The target was a DUF6875 domain-containing protein from Actinomycetes, and the sequence used may represent a single domain of it.

Target sequence: MLSHPAGDVSLFEPGHPDLPPAAEVVLAWARSYLCRPHPDLGRGGDVCPYTALSLERGGLFLAVHPGRPDLRAVMTAYRDWFPELPPRAWPAARYRTVLVVLPDVPPGEIDRAQRELKPGFVERGLMIGEFHPGPPSAQGLWNADFRPMRSPLPLLAVRHMVAADAPFLRSDPEQLAAYRRRFGDRGAHR

Its binding site combined helical residues (Y50, A52, L53, E56, R57, P91, R94, Y95, A163 and A164) with loop residues (P37, R43 to D46, P49 and V162). A 65-residue minibinder faced this surface mainly through its second, third and fourth helices.

Starting binder: MTTKEVLEIYIKKFEGMTLEEALRFLLKAKENGDITSEEYKNLKFAAQIVHFEGIDTLREVLLGE

All structures and binding effects described here are computed predictions, not experimental observations. Each trial edited the template, meaning the best binder so far.

## Trial 1

I49T changed a third-helix residue that only grazed target Y95. Relative to the template, it was predicted to make a poorer binder. No reliable bound arrangement emerged, possibly because a smaller, polar side chain suited this aromatic neighbourhood less well.

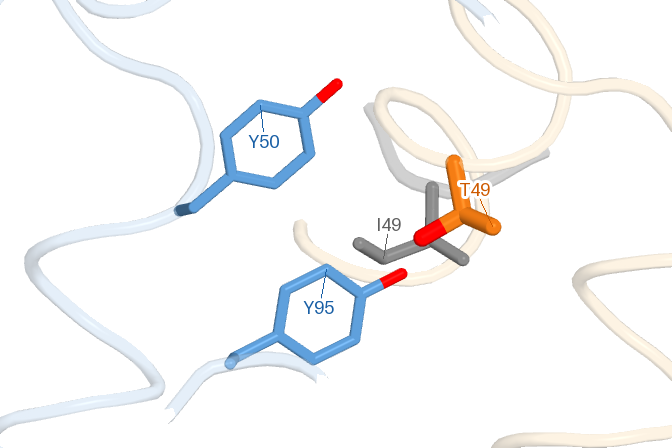
I49T beside target Y50 and Y95, with the old side chain gray, the new one orange and target residues blue. Dashes in these pictures mark polar contacts in a single prediction; the text counts only contacts that most of the models share.

## Trial 2

L19Q replaced a second-helix leucine resting against target G44. The model expected binding to rise, and the edit was kept. Glutamine preserved the contact and added a hydrogen bond to the G44 backbone, a plausible benefit in this template, since glycine leaves its backbone accessible. Binder F45 also shifted toward target Y50 and Y95, while binder F52 lost its packing.

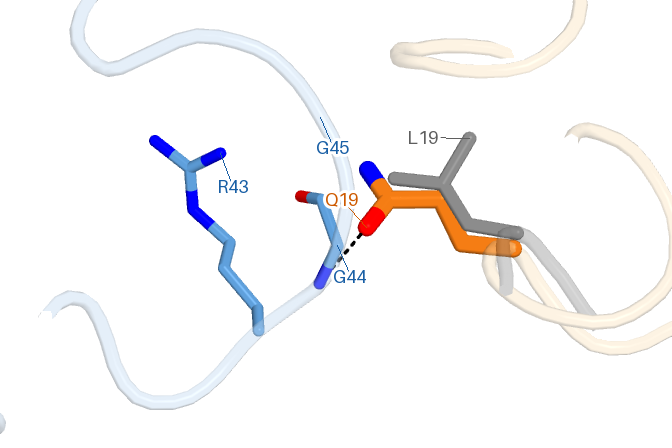
L19Q beside target R43, G44 and G45.

## Trial 3

F45M was examined next, at a third-helix position contacting target P49, Y50, L53 and Y95. Predicted binding was greatly diminished, and the binder could not be placed with confidence. This particular template may have depended on the ring to bridge those residues.

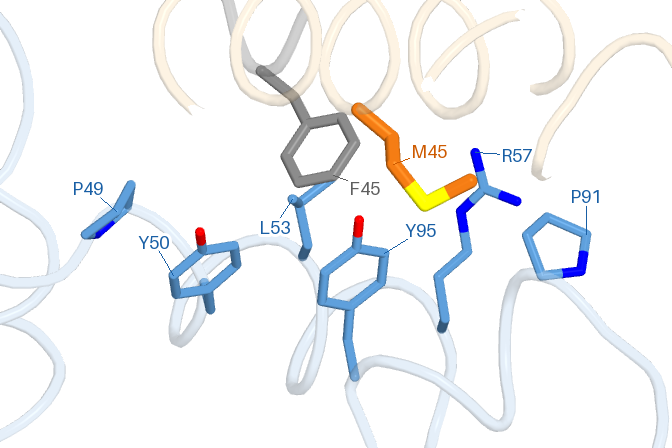
F45M among target P49, Y50, L53 and Y95.

## Trial 4

N42Q+K44Y altered the third helix, where N42 scarcely reached target R57 and K44 formed a salt bridge with target D46. When the pair was introduced, modelled binding improved, and both edits were carried forward. Q42 remained marginal, whereas Y44 both hydrogen-bonded to D46 and lay against it. That combination may have outweighed the lost charge pair, although neither edit was tested alone.

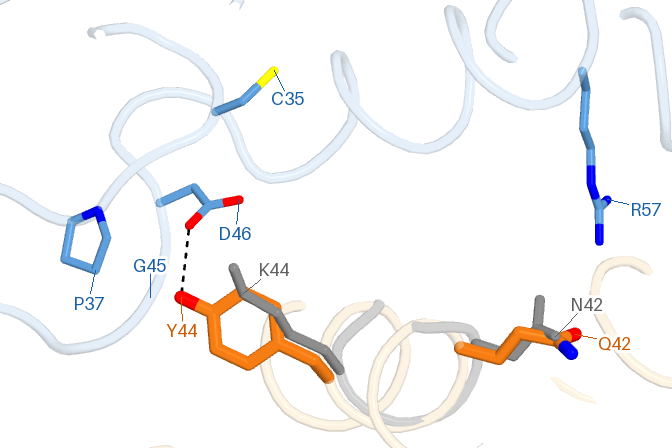
N42Q+K44Y with target P37, D46 and R57.

## Trial 5

Q48Y+E53M+T57E changed three contacting residues. Binder Q48 hydrogen-bonded to the target D46 backbone beside G45 and P49, E53 hydrogen-bonded to target Y50 beside V162 and A163, and T57 touched target R94. The variant was predicted to be a far poorer binder, with no dependable placement. Disrupting both polar anchors was a likely cause, but the individual effects could not be separated.

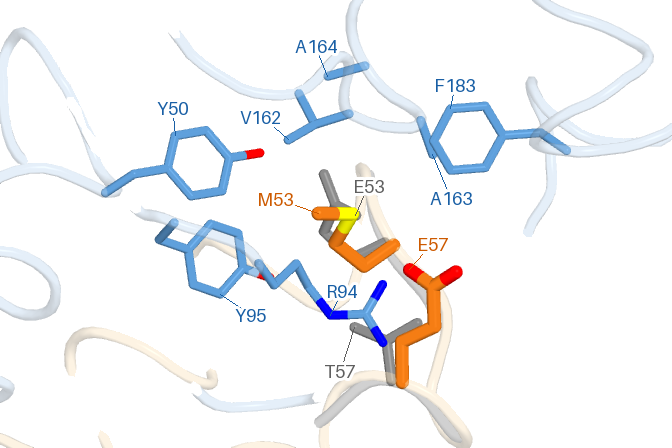
E53M+T57E, laid onto the template's pose, near target Y50, R94 and V162.

## Trial 6

L23K placed a charge in the second helix, where leucine met target G44. The model expected binding to fall sharply and found no convincing complex. The glycine offered no countercharge, so lysine may have sacrificed nonpolar packing without compensation.

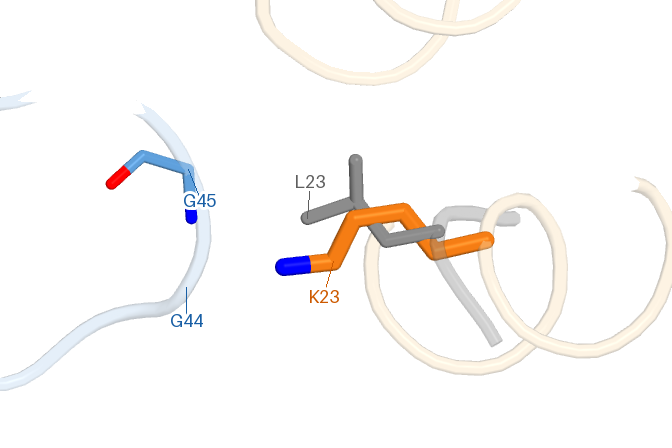
L23K beside target G44 and G45.

## Trial 7

F45M+I49F+T57F involved binder F45, which spanned target P49, Y50, L53 and Y95; I49, which now met target P49 and Y50; and T57, which met target R94. Predicted binding was diminished. F49 additionally reached target L53 and F57 reached Y95, but M45 retained only L53, and the salt bridge from binder K41 to target E56 disappeared. The added rings apparently did not offset these losses.

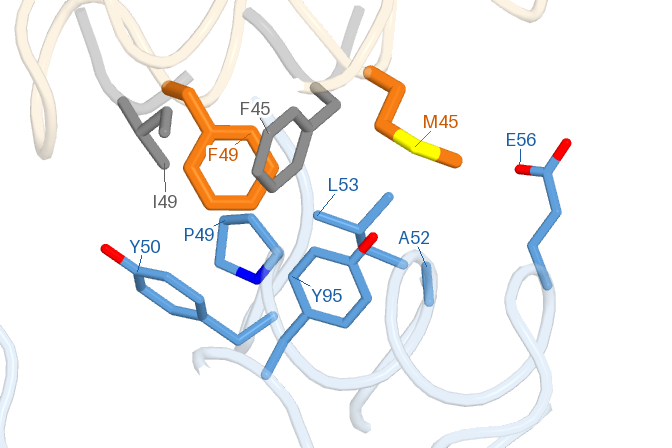
F45M+I49F near target P49, Y50 and L53.

## Trial 8

F45Y added a hydroxyl to the ring lying against target P49, Y50, L53 and Y95. Modelled binding weakened. Tyrosine sat instead against target A52, L53 and E56, perhaps because its hydroxyl was poorly accommodated in the former position.

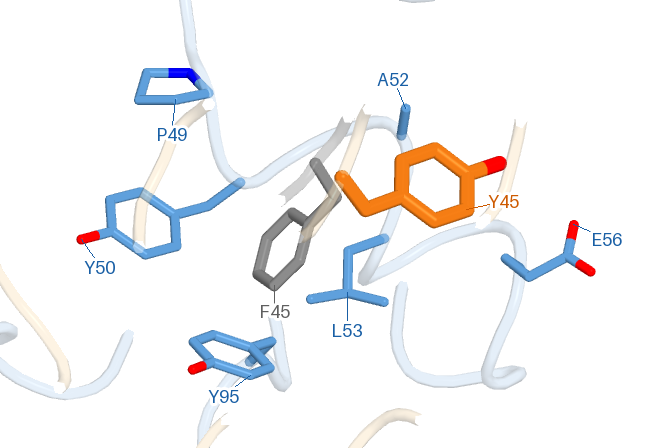
F45Y among target Y50, A52, L53, E56 and Y95.

## Trial 9

Q19T+Y44S+G54E changed binder Q19, adjoining target G44; Y44, bonded to target D46; and G54, a loop residue without a steady contact. Together they were predicted to make a much poorer binder, which lacked a credible pose. The shorter side chains may have lost their reach to the target loop, or replacing glycine may have strained the binder's turn.

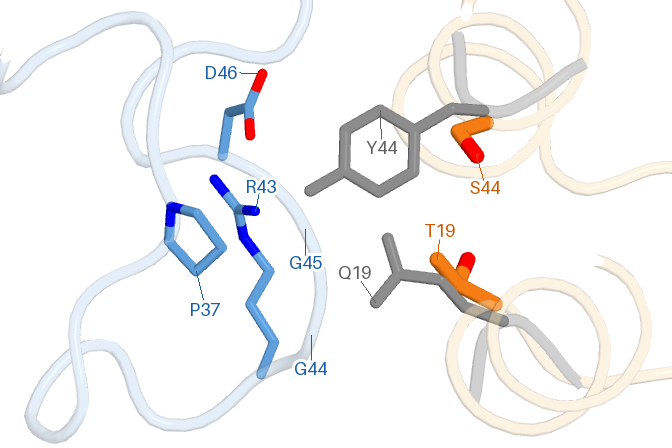
Q19T+Y44S, laid onto the template's pose, near target G44 and D46.

## Trial 10

Q42W enlarged a residue that only brushed target R57. The model expected binding to fall. Tryptophan lay against target E56 and R57, while binder F45 lost contact with target Y50. The bulky ring may have disturbed neighbouring packing for little return at this charged edge.

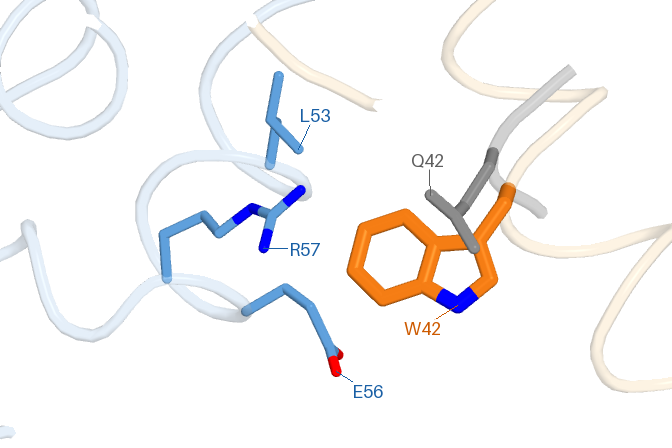
Q42W beside target L53, E56 and R57.

## Trial 11

L62F concerned a fourth-helix residue in faint contact with target R57. Predicted binding was enhanced, and this variant became the template. Phenylalanine reached target L53, probably giving it better hydrophobic cover. Binder Q42 also gained hydrogen bonds to target E56 and R57, and binder F45 moved from target Y50 and Y95 toward A52.

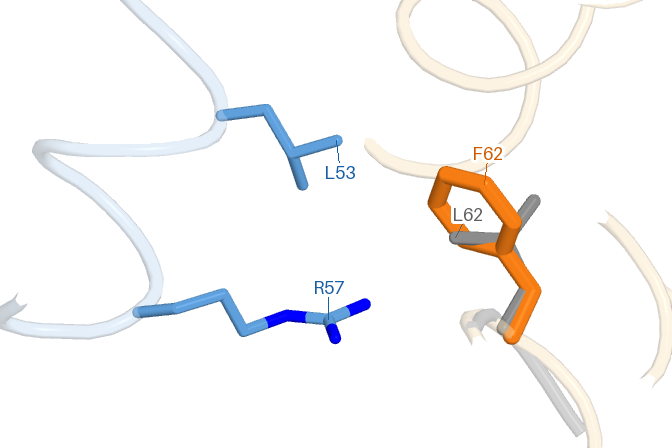
L62F beside target L53 and R57.

## Trial 12

E53G removed the third-helix side chain that leaned on target Y50 and hydrogen-bonded to it. Modelled binding was severely weakened, leaving no trustworthy arrangement. Loss of that anchor was the likely reason, although glycine could also have destabilised the helix.

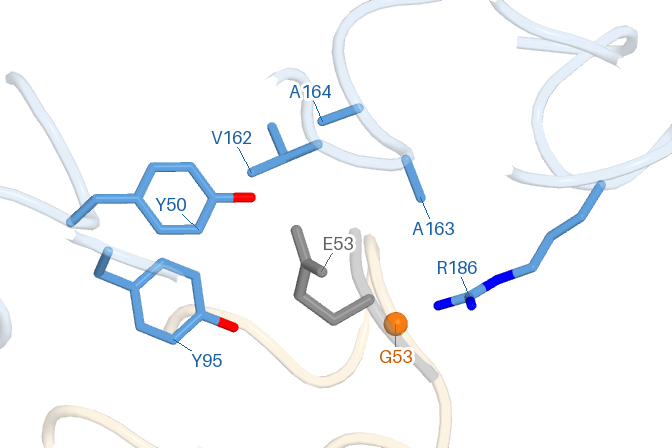
E53G, laid onto the template's pose, near target Y50, V162 and A163.

## Trial 13

E20N+F45M+T57I changed binder E20, which had no persistent contact; F45, now against target A52, L53 and E56; and T57, against target R94. The result was predicted to be a roughly equivalent binder, and the template was retained. N20 hydrogen-bonded to the target G44 backbone, while M45 and I57 kept their predecessors' partners. The new bond thus brought no evident net benefit in this combination.

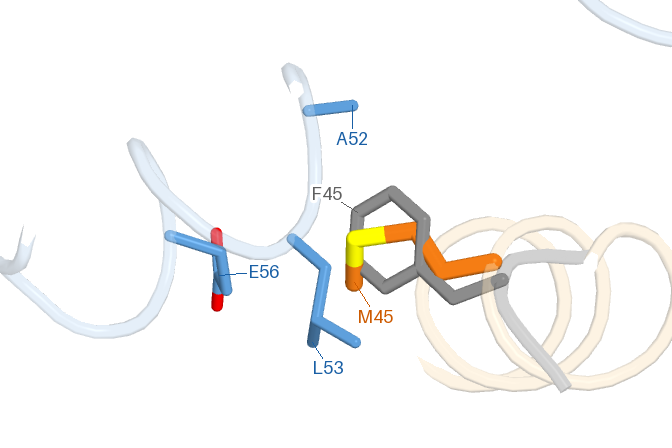
F45M beside target A52, L53 and E56.

## Trial 14

F62Y added a hydroxyl to the ring covering target L53. The model expected binding to drop steeply and could not settle on a pose. Burying a polar group against leucine would be costly, which suggested that this position needed a nonpolar side chain.

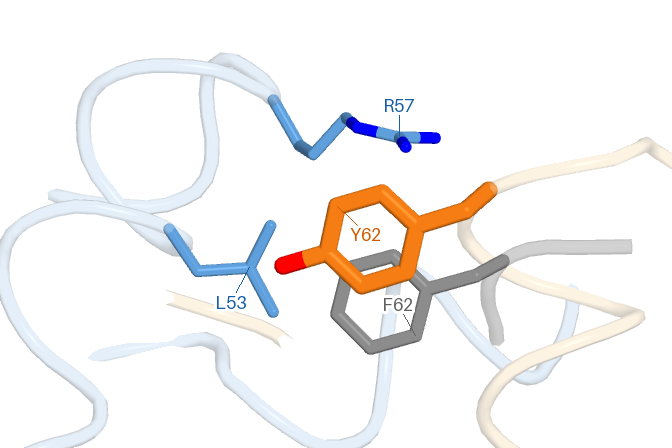
F62Y beside target L53 and R57.

## Trial 15

L23F+E53Y put aromatic rings in place of the leucine touching target G44 and the glutamate bonded to target Y50. Predicted binding was greatly diminished, with no reliable complex. Either ring could have crowded the interface, although the result agreed with the earlier losses on replacing binder E53.

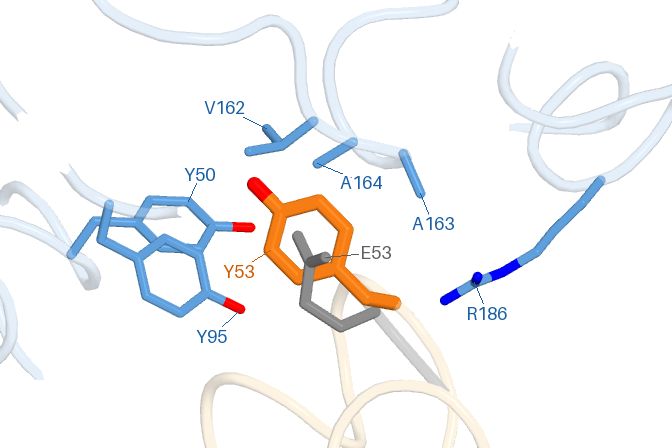
E53Y, laid onto the template's pose, near target Y50, V162 and A163.

## Trial 16

F45M was introduced alone, replacing the ring now beside target A52, L53 and E56. Modelled binding was essentially unchanged, and the template stood. Methionine kept the same partners. The contrast with trial 3 suggested that the ring became dispensable once it no longer bridged target Y50 and Y95 and binder F62 shared the covering of target L53.

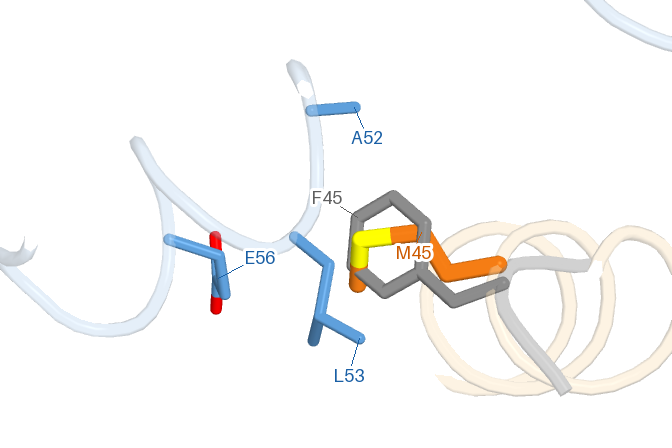
F45M beside target A52, L53 and E56.

## Trial 17

Q48E converted the amide that hydrogen-bonded to the side chain and backbone of target D46, and touched G45 and P49, into a carboxylate. This was predicted to make a far poorer binder, with no well-defined pose. Since size was nearly unchanged, the likely causes were loss of a hydrogen-bond donor and repulsion from D46.

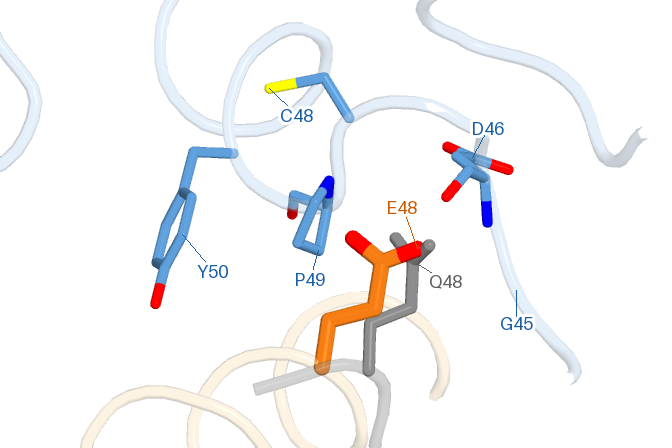
Q48E, laid onto the template's pose, near target G45, D46 and P49.

## Trial 18

Q19L+F45M+V50N changed binder Q19, by now only skimming target R43 and G44; F45, against target A52, L53 and E56; and V50, which had no stable contact. The model expected binding to rise, and all three edits were kept. L19 rested against G44, M45 kept the same partners, and N50 made no steady contact. Binder E20 gained a hydrogen bond to the G44 backbone, and binder I49 reached target L53. Because F45M alone had been neutral, the gain probably involved one or both of the other edits, but the contacts did not settle which.

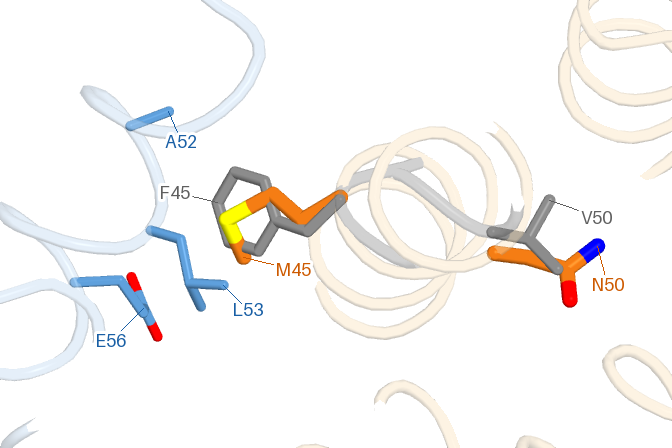
F45M+V50N with target A52, L53 and E56.

## The resulting design

The best design was that of trial 18. It differed from the start by N42Q+K44Y+F45M+V50N+L62F, position 19 having returned to leucine. It was predicted to bind far better than the start, through a confidently modelled interface.

Final binder: MTTKEVLEIYIKKFEGMTLEEALRFLLKAKENGDITSEEYKQLYMAAQINHFEGIDTLREVFLGE

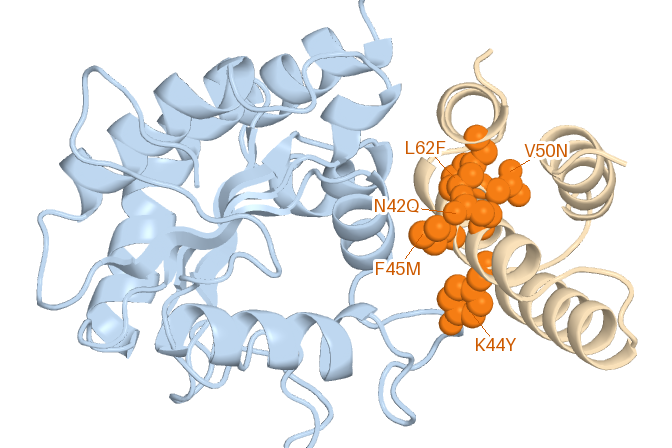
The final complex, with the target pale blue, the binder pale orange and side chains differing from the start as orange spheres.

## What the target required

The predictions favored polar anchors around a hydrophobic centre. Binder Q48 supplied a neutral amide for target D46, supported by Y44, and binder E53 hydrogen-bonded to target Y50 and the backbone of A163 and A164. Around target L53, nonpolar residues were preferred: isoleucine at binder position 49, phenylalanine at 62, and phenylalanine or methionine at 45, the latter tolerated only in designs carrying F62.

At the edges, binder L19 and E20 met target G44, Q42 hydrogen-bonded to target E56, and K41 and E60 formed salt bridges with target E56 and R94 respectively, although these last two were never varied. The predictions argued against a negative charge at binder position 48, lysine at 23, tryptophan at 42, hydroxyl groups at 45, 49 or 62, and removal of the glutamate at 53.